# Side-chain preferences of a minibinder against the molybdopterin synthase sulfur carrier subunit

The target is the molybdopterin synthase sulfur carrier subunit from Alphaproteobacteria: MKLLYFAWIRDDIGLDGEEISLPDGVKTVGELITLLKSRGDSYERGLRASEELKVAVNLEYANLDTPISDSDEVAFFPPVTGGKND

The starting design is a minibinder of 69 residues: QRERRLAEARRRVFDRFDNLTKRVQRALANGETEVEGIEFSPDESWDDIFKKLLRELKRMLAEAKAAVQ

Co-folded model of the target and the binder:
């Protein structure tokens, strides 16, 4: 699975993207975000307010319930009005 | 090699798109209605603007792929 990070998410995580193996129990965008936030403080900071994050799956608009697979490319964007938190 | 040039061009598109996204967010905070040919209204939801940004990203990727020969 390919991950792309944009705007302050990229700045907070410190990566423009990465490739991971999607665990069998992670089936939706929302579950993926939970997994990524567990990886460390930079991910938790970058992906906070996950209800308002914008996500694309294979360059298509997606939401937290969108199903995903290990072959997908998932891009994360921050919300506009929450350009910075804290 | 052509494969390496495609990867580099793709990375440049993502970097340019990152800057575009930041400029759109700044423009919205300032009450502006256009960035680089992308038009939006003050009442437009971020969801709708995000869909326009995704369309632009697809266009930029297609253009970059076509330019690598």
């Amino acid at each position: 699975m390919k991950l792309l990070y944009f705007a302050w998410i990229r700045d907070d995580i410190g990566l423009d993207g990465e490739e991971i193996s999607l665990p069998d129990g992670v089936k939706t965008v929302g579950e993926l975000i939970t997994l990524l936030k567990s990886r460390g403080d930079s991910y938790e900071r970058g992906l906070r307010a996950s209800e308002e994050l914008k996500v694309a799956v294979n360059l298509e608009y997606a939401n937290l319930d969108t199903p995903i697979s290990d072959s997908d490319e998932v891009a994360f964007f921050p919300p506009v009005t929450g350009g910075k938190n804290d | 090699q052509r494969e390496r040039r495609l990867a580099e061009a793709r990375r440049r598109v993502f970097d340019r798109f990152d800057n575009l996204t930041k400029r759109v967010q700044r423009a919205l905070a300032n009450g502006e209605t256009e960035v680089e040919g992308i038009e939006f209204s003050p009442d437009e939801s971020w969801d709708d603007i995000f869909k326009k940004l995704l369309r632009e990203l697809k266009r930029m990727l297609a253009e970059a792929k076509a330019a690598v020969q």

The site combines hydrophobic target residues on strands (L4, F6, A56, F77) and loops (L59, Y61, V80) with charged ones, including R10, D16, K54, E60 and E73. Two binder helices lie against it. All structures and binding outcomes described here are computed, not measured. Each mutant is made from, and compared with, the best design so far, called the parent. Below, target residues are labelled as such, and all others belong to the binder.

## The helical faces and their polar margins

The predicted effect of D18H/D47E on binding, judged against the parent, is neutral. H18 keeps the aspartate's hydrogen bond to the backbone of target A7 and adds packing against target F6 and A7. E47 still rests on target Y61 but loses both the hydrogen bond to it and the salt bridge to target K54. Gains may offset losses, and neither substitution is kept.

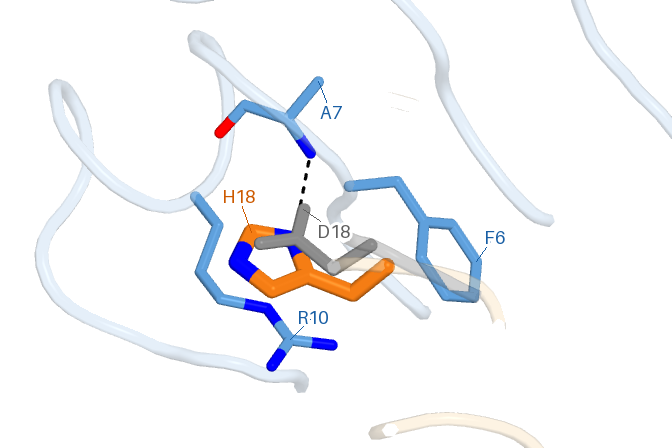
D18H beside target F6, A7 and R10, with the old side chain gray, the new one orange and target residues blue. Dashes in these pictures mark polar contacts in a single prediction; only those that persist from model to model count as bonds in the text.

With K51L/L54R/L61N in place, predicted binding is far weaker than for the parent. Originally, K51 lies against target Y61, L54 against target A56, Y61 and F77, and L61 grazes target L59. The mutant cannot be placed reliably. Burying an arginine among hydrophobic groups is a plausible cause, although the three substitutions are not separated.

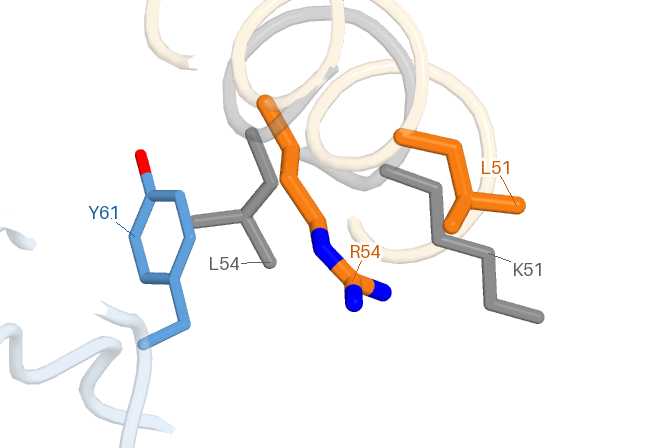
L54R and K51L near target Y61, with the parent laid onto the new pose.

Benchmarked against the parent, F17D/D47F ranks far lower for predicted binding. It removes an aromatic ring from target F6 and F77, and a carboxylate from target K54 and Y61. No dependable binding geometry emerges. Either exchange could be responsible, since each reverses the chemical character of an interface residue.

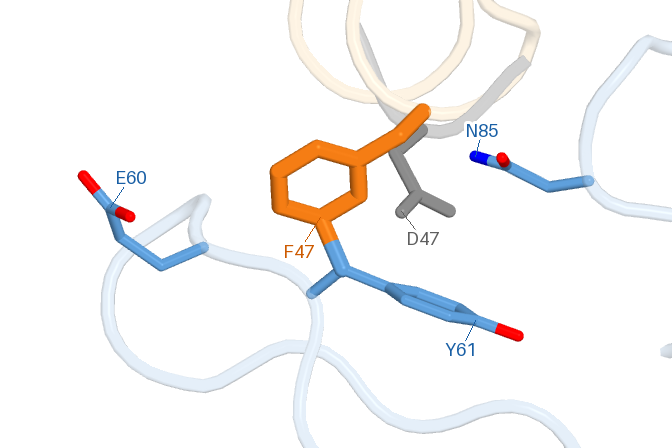
D47F with target E60, Y61 and N85, the parent superimposed on the new pose.

K22A/S41A has a neutral effect on predicted binding. A22 gives up the lysine's packing against target A7 and its salt bridge to target D11, while loop position 41 has no persistent contact in either form. The salt bridge appears dispensable, as solvent-exposed ion pairs often are.

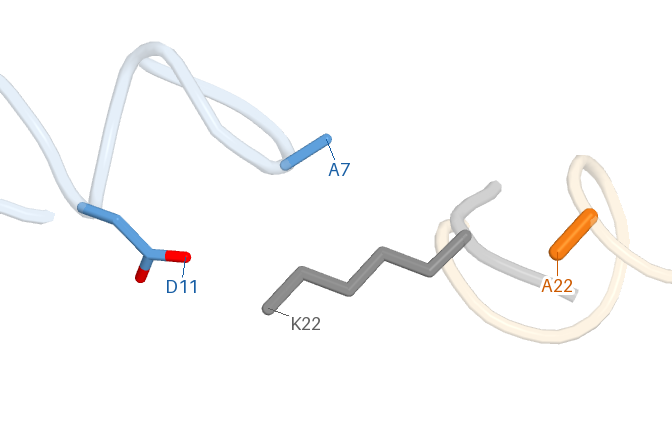
K22A alongside target A7 and D11.

## Helix 1 over target F6

With R2Y/F14G in place, modelled binding is about the same as for the parent. Position 2 makes no lasting contact. F14 covers target L4 and F6, whereas glycine only brushes target F6 and R10. L57 now reaches target F6 and F77, which may compensate for the missing ring.

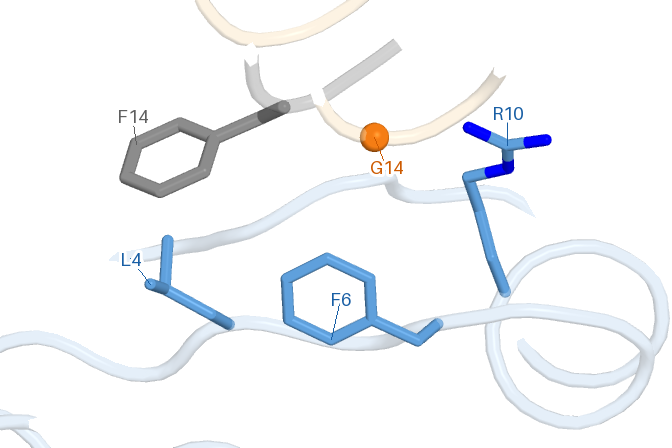
F14G facing target L4, F6 and R10.

Set against the parent, F14A/K22A ranks about equally for predicted binding. A14 retains contact with target F6 but not target L4, and A22 again loses the lysine's contacts. L57 once more engages target F6 and F77, suggesting that a small residue at 14 lets helix 2 approach these rings. The starting design remains the parent.

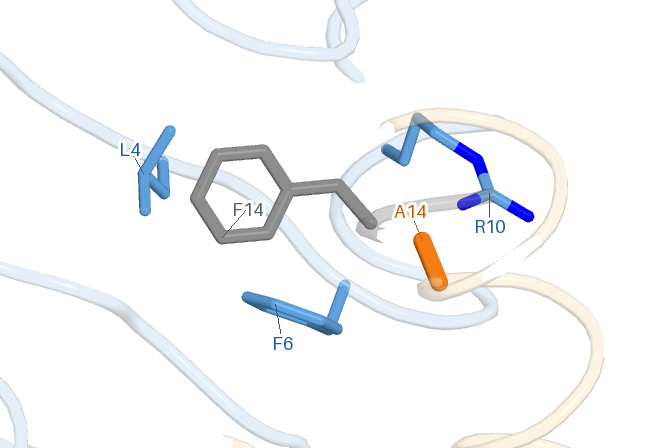
F14A facing target L4, F6 and R10.

## The aromatic patch and its acidic edge

The computed effect of D18W/F50W/L57I is a reduction in binding. W18 lies against target F6 and A7 but lacks the aspartate's backbone hydrogen bond. W50 keeps the phenylalanine's contacts with target K54, Y61 and F77 while losing target V55, and I57 presses closer to target L59. The larger rings may fit poorly, but no single substitution can be blamed.

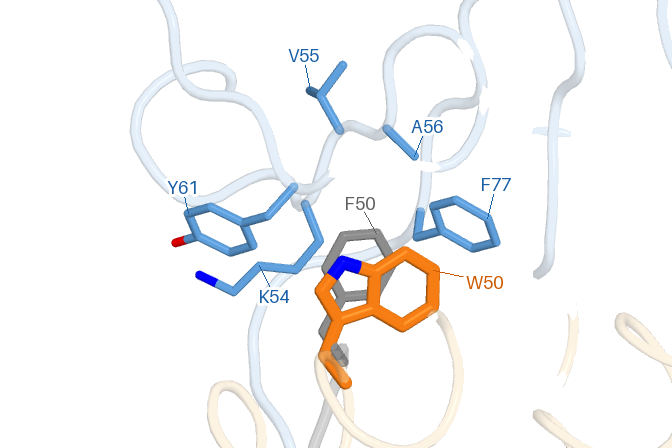
F50W among target K54, V55, A56, Y61 and F77.

With F17L/D18T/L54K in place, binding is expected to be far weaker. The parent's F17 and L54 both meet target F77, and D18 bonds to the backbone of target A7. The mutant's placement is too uncertain to assign contacts. As with L54R, a charge enters a hydrophobic position, though losing the F17 ring could also matter.

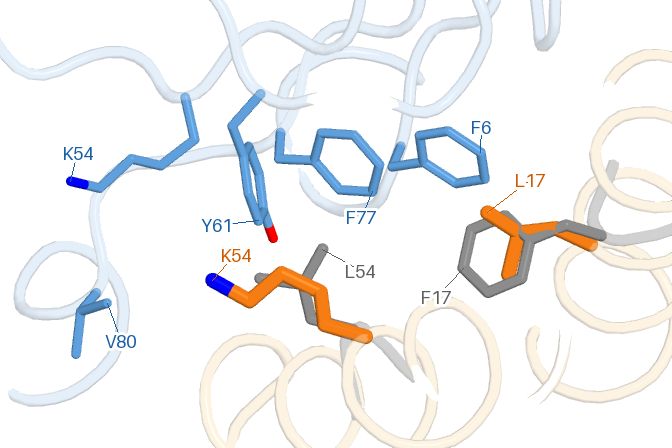
L54K and F17L near target F6, Y61 and F77, with the parent overlaid on the new pose.

Compared with the parent, L54A/K58R ranks lower for predicted binding. Alanine loses the leucine's packing against target A56, Y61 and F77, probably leaving the interface underfilled. R58 still touches target L59, but without the lysine's hydrogen bond to that backbone or its salt bridge to target E60. Either loss may contribute.

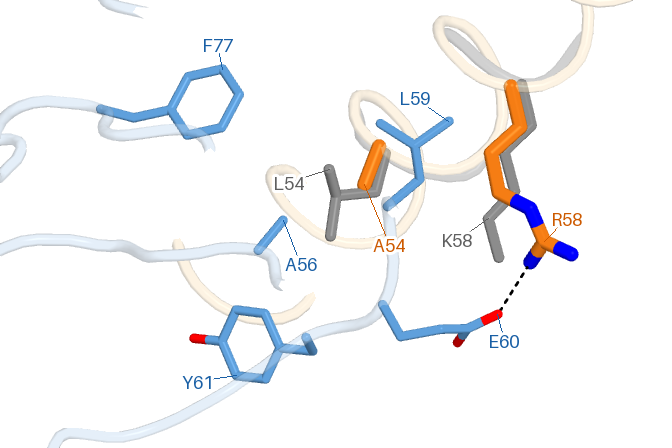
L54A and K58R with target A56, L59, E60, Y61 and F77.

The effect of R11K/K58E on modelled binding is neutral. K11 forms a salt bridge with target D16, which the arginine scarcely reaches. E58 stays against target L59 but forfeits the lysine's polar bonds. Either the new ion pair compensates, or positive charge at 58 contributes little here.

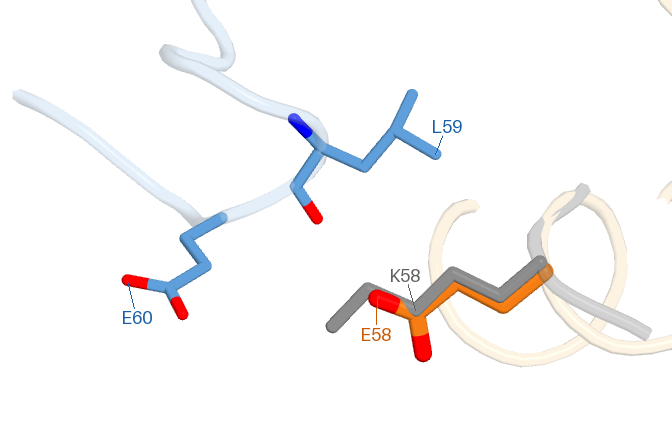
K58E next to target L59 and E60.

With F14A/L61R in place, predicted binding is stronger, and this mutant becomes the parent. As before, A14 touches target F6 while L57 gains target F6 and F77. Where L61 only skims target L59, R61 pairs with target E73, replacing binder R10 as its partner. Since F14A is neutral alongside K22A, the arginine is the likelier contributor, perhaps helped by the smaller residue at 14.

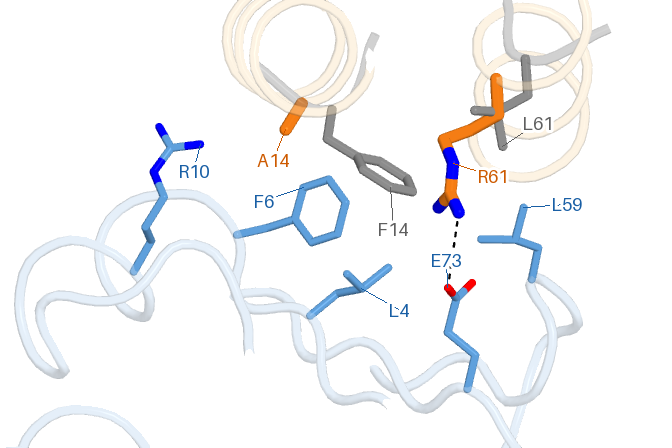
F14A and L61R with target L4, F6, R10, L59 and E73.

Benchmarked against this new parent, F17W/Q25N ranks lower for predicted binding. Tryptophan meets target F6 and F77 just as phenylalanine does. N25 trades a marginal contact with target V80 for a hydrogen bond to the backbone of target T81. These contacts do not explain the decline.

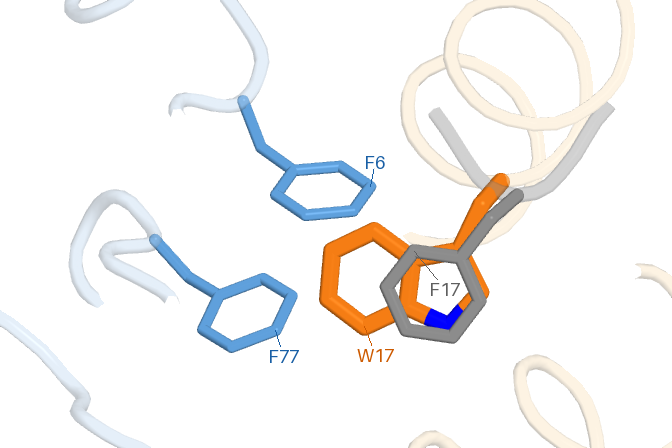
F17W against target F6 and F77.

The predicted effect of D47V/L54M is a reduction in binding. V47 touches target Y61 and D86 but cannot reproduce the aspartate's bonds to target K54 and Y61. M54 keeps target F77 and exchanges target A56 and Y61 for target L59. Branched leucine may fit better than flexible methionine, although the polar losses could equally account for the result.

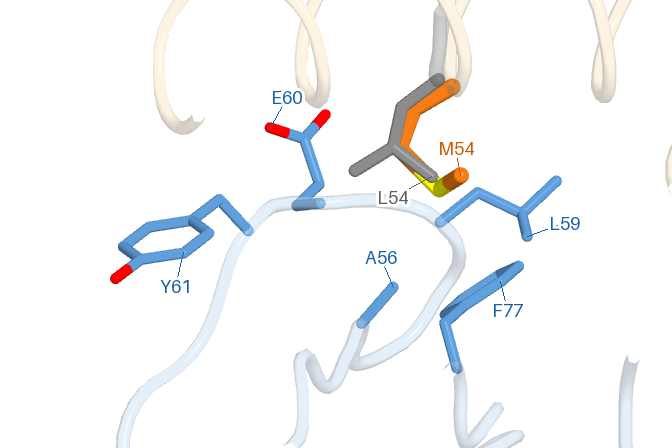
L54M among target A56, L59, E60, Y61 and F77.

## The periphery and the target loops

With R2Y/S45V in place, computed binding is stronger than for the parent, and both substitutions are carried forward. Neither position 2 in helix 1 nor loop position 45 makes a stable target contact before or after, so the interface offers no direct explanation.

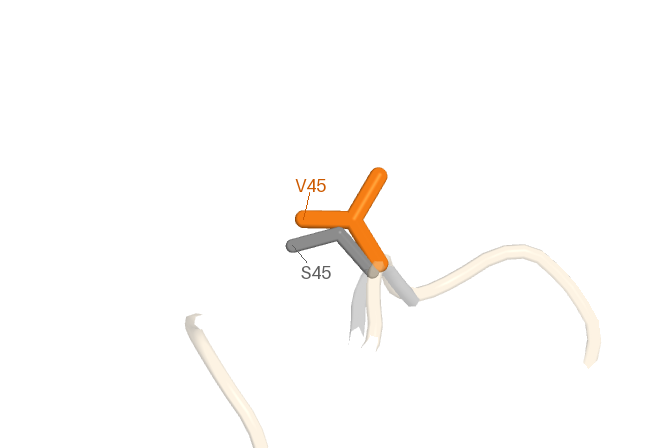
S45V, with no target residue near enough to be drawn.

Relative to the updated parent, Q25Y/K51T ranks lower for predicted binding. Whereas glutamine hardly reaches target V80, Y25 lies against target W8, P78 and V80 and hydrogen-bonds to the backbone of target P78. However, the short T51 largely withdraws from target Y61, and L57 loses target F6. New peripheral contacts may not repay lost aromatic packing.

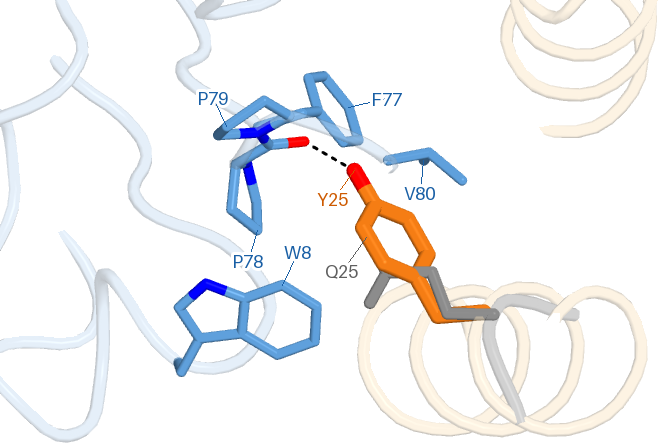
Q25Y near target W8, P78 and V80, with the parent laid onto the new pose.

The effect of D15F/K58M is a large reduction in predicted binding. F15 loses the salt bridge to target R10 and finds no steady partner. M58 remains against target L59 but cannot pair with target E60. Losing both ion pairs may be costly, although the neutral mutant containing K58E argues against the bridge at 58 alone explaining it.

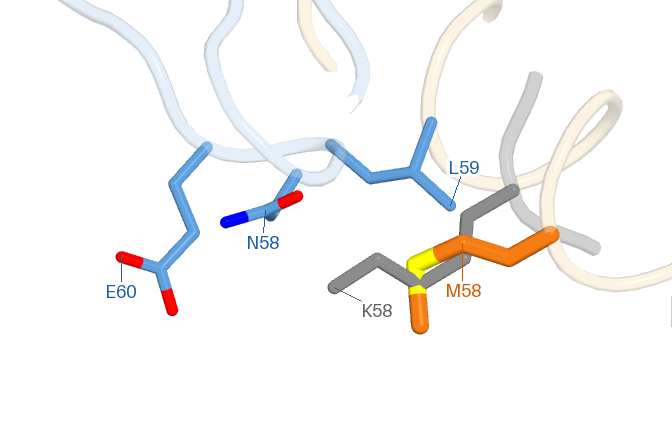
K58M beside target N58, L59 and E60.

With Q1S/K58R in place, modelled binding is stronger, and the mutant becomes the parent. Position 1 has no persistent contact either way. R58 preserves the lysine's packing against target L59 and salt bridge to target E60, and adds a hydrogen bond to the backbone of target L59. Arginine makes neither polar bond alongside L54A, so any benefit may depend on intact packing at 54.

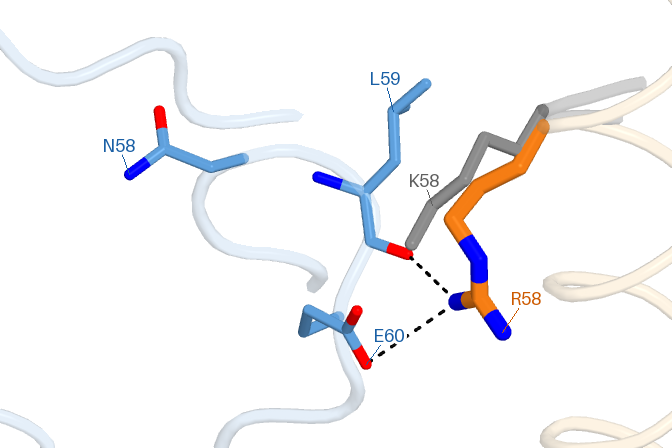
K58R beside target N58, L59 and E60.

Benchmarked against that parent, D15I/T21M/L28H ranks higher for predicted binding, and all three helix 1 substitutions are retained. M21 reaches target F77, whereas threonine has no stable contact. I15 gives up the salt bridge to target R10, which is evidently not essential, and position 28 remains without a steady partner. Extra hydrophobic cover for target F77 is a reasonable explanation, though T21M is not tested alone.

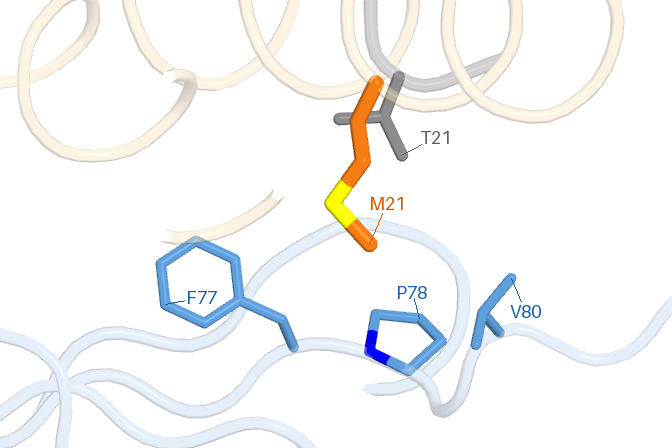
T21M with target F77, P78 and V80.

The computed effect of Q25Y/L57H, judged against the parent, is a large reduction in binding. Y25 rests on target V80, as the glutamine now does. L57 contacts target F6, L59 and F77, but histidine only grazes the first two, and the salt bridge from R11 to target D16 also disappears. A polar ring probably suits this hydrophobic patch poorly, although Q25Y occurs in both this and an earlier weaker mutant and may share responsibility.

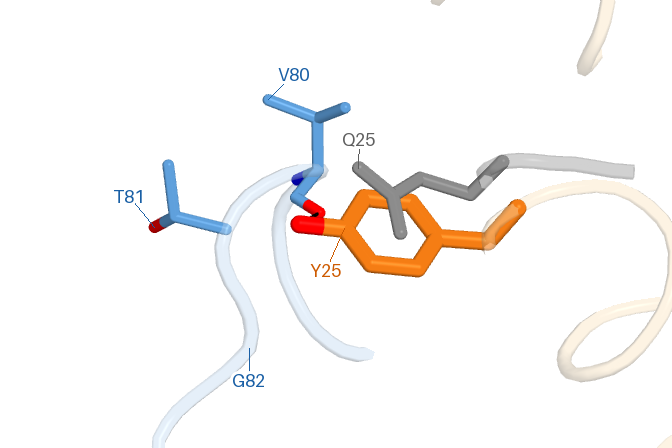
Q25Y alongside target V80, T81 and G82.

## The interface as a whole

The best design carries Q1S/R2Y/F14A/D15I/T21M/L28H/S45V/K58R/L61R. It ranks far above the starting design for predicted binding, and its interface is modelled with confidence.

Its sequence is: SYERRLAEARRRVAIRFDNLMKRVQRAHANGETEVEGIEFSPDEVWDDIFKKLLRELRRMRAEAKAAVQ

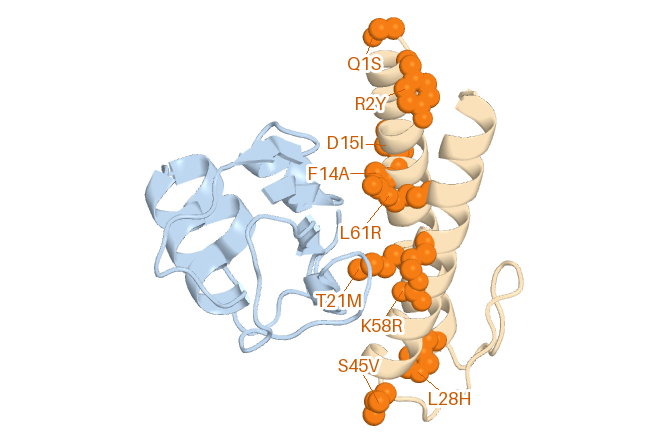
The final complex, with the target pale blue, the binder pale orange and side chains that differ from the start as orange spheres.

The predictions favor a hydrophobic core over target F6, Y61 and F77, built from phenylalanines at 17 and 50 and leucines at 54 and 57. M21 extends this core, K51 lies along target Y61, and W46 and Q25 meet target V80. A small residue suffices at 14 and appears to let L57 settle against the target's rings.

Around the core, the favored design offers complementary polar groups. D18 engages the backbone of target A7 and the charge of target R10, while D47 bonds to target K54 and Y61. Arginines at 11, 58 and 61 pair with target D16, E60 and E73, respectively. The original salt bridges from positions 15 and 22 appear expendable.

Because every mutant combines substitutions, the features to avoid remain inferences. The predictions disfavor mutants that place charge at 17 or 54, shrink or reshape L54, put histidine at 57, enlarge the core phenylalanines to tryptophan, or make 47 hydrophobic. Neither mutant with tyrosine at 25 is favored, even when it adds contacts, which suggests preserving the fit of the core before extending the rim.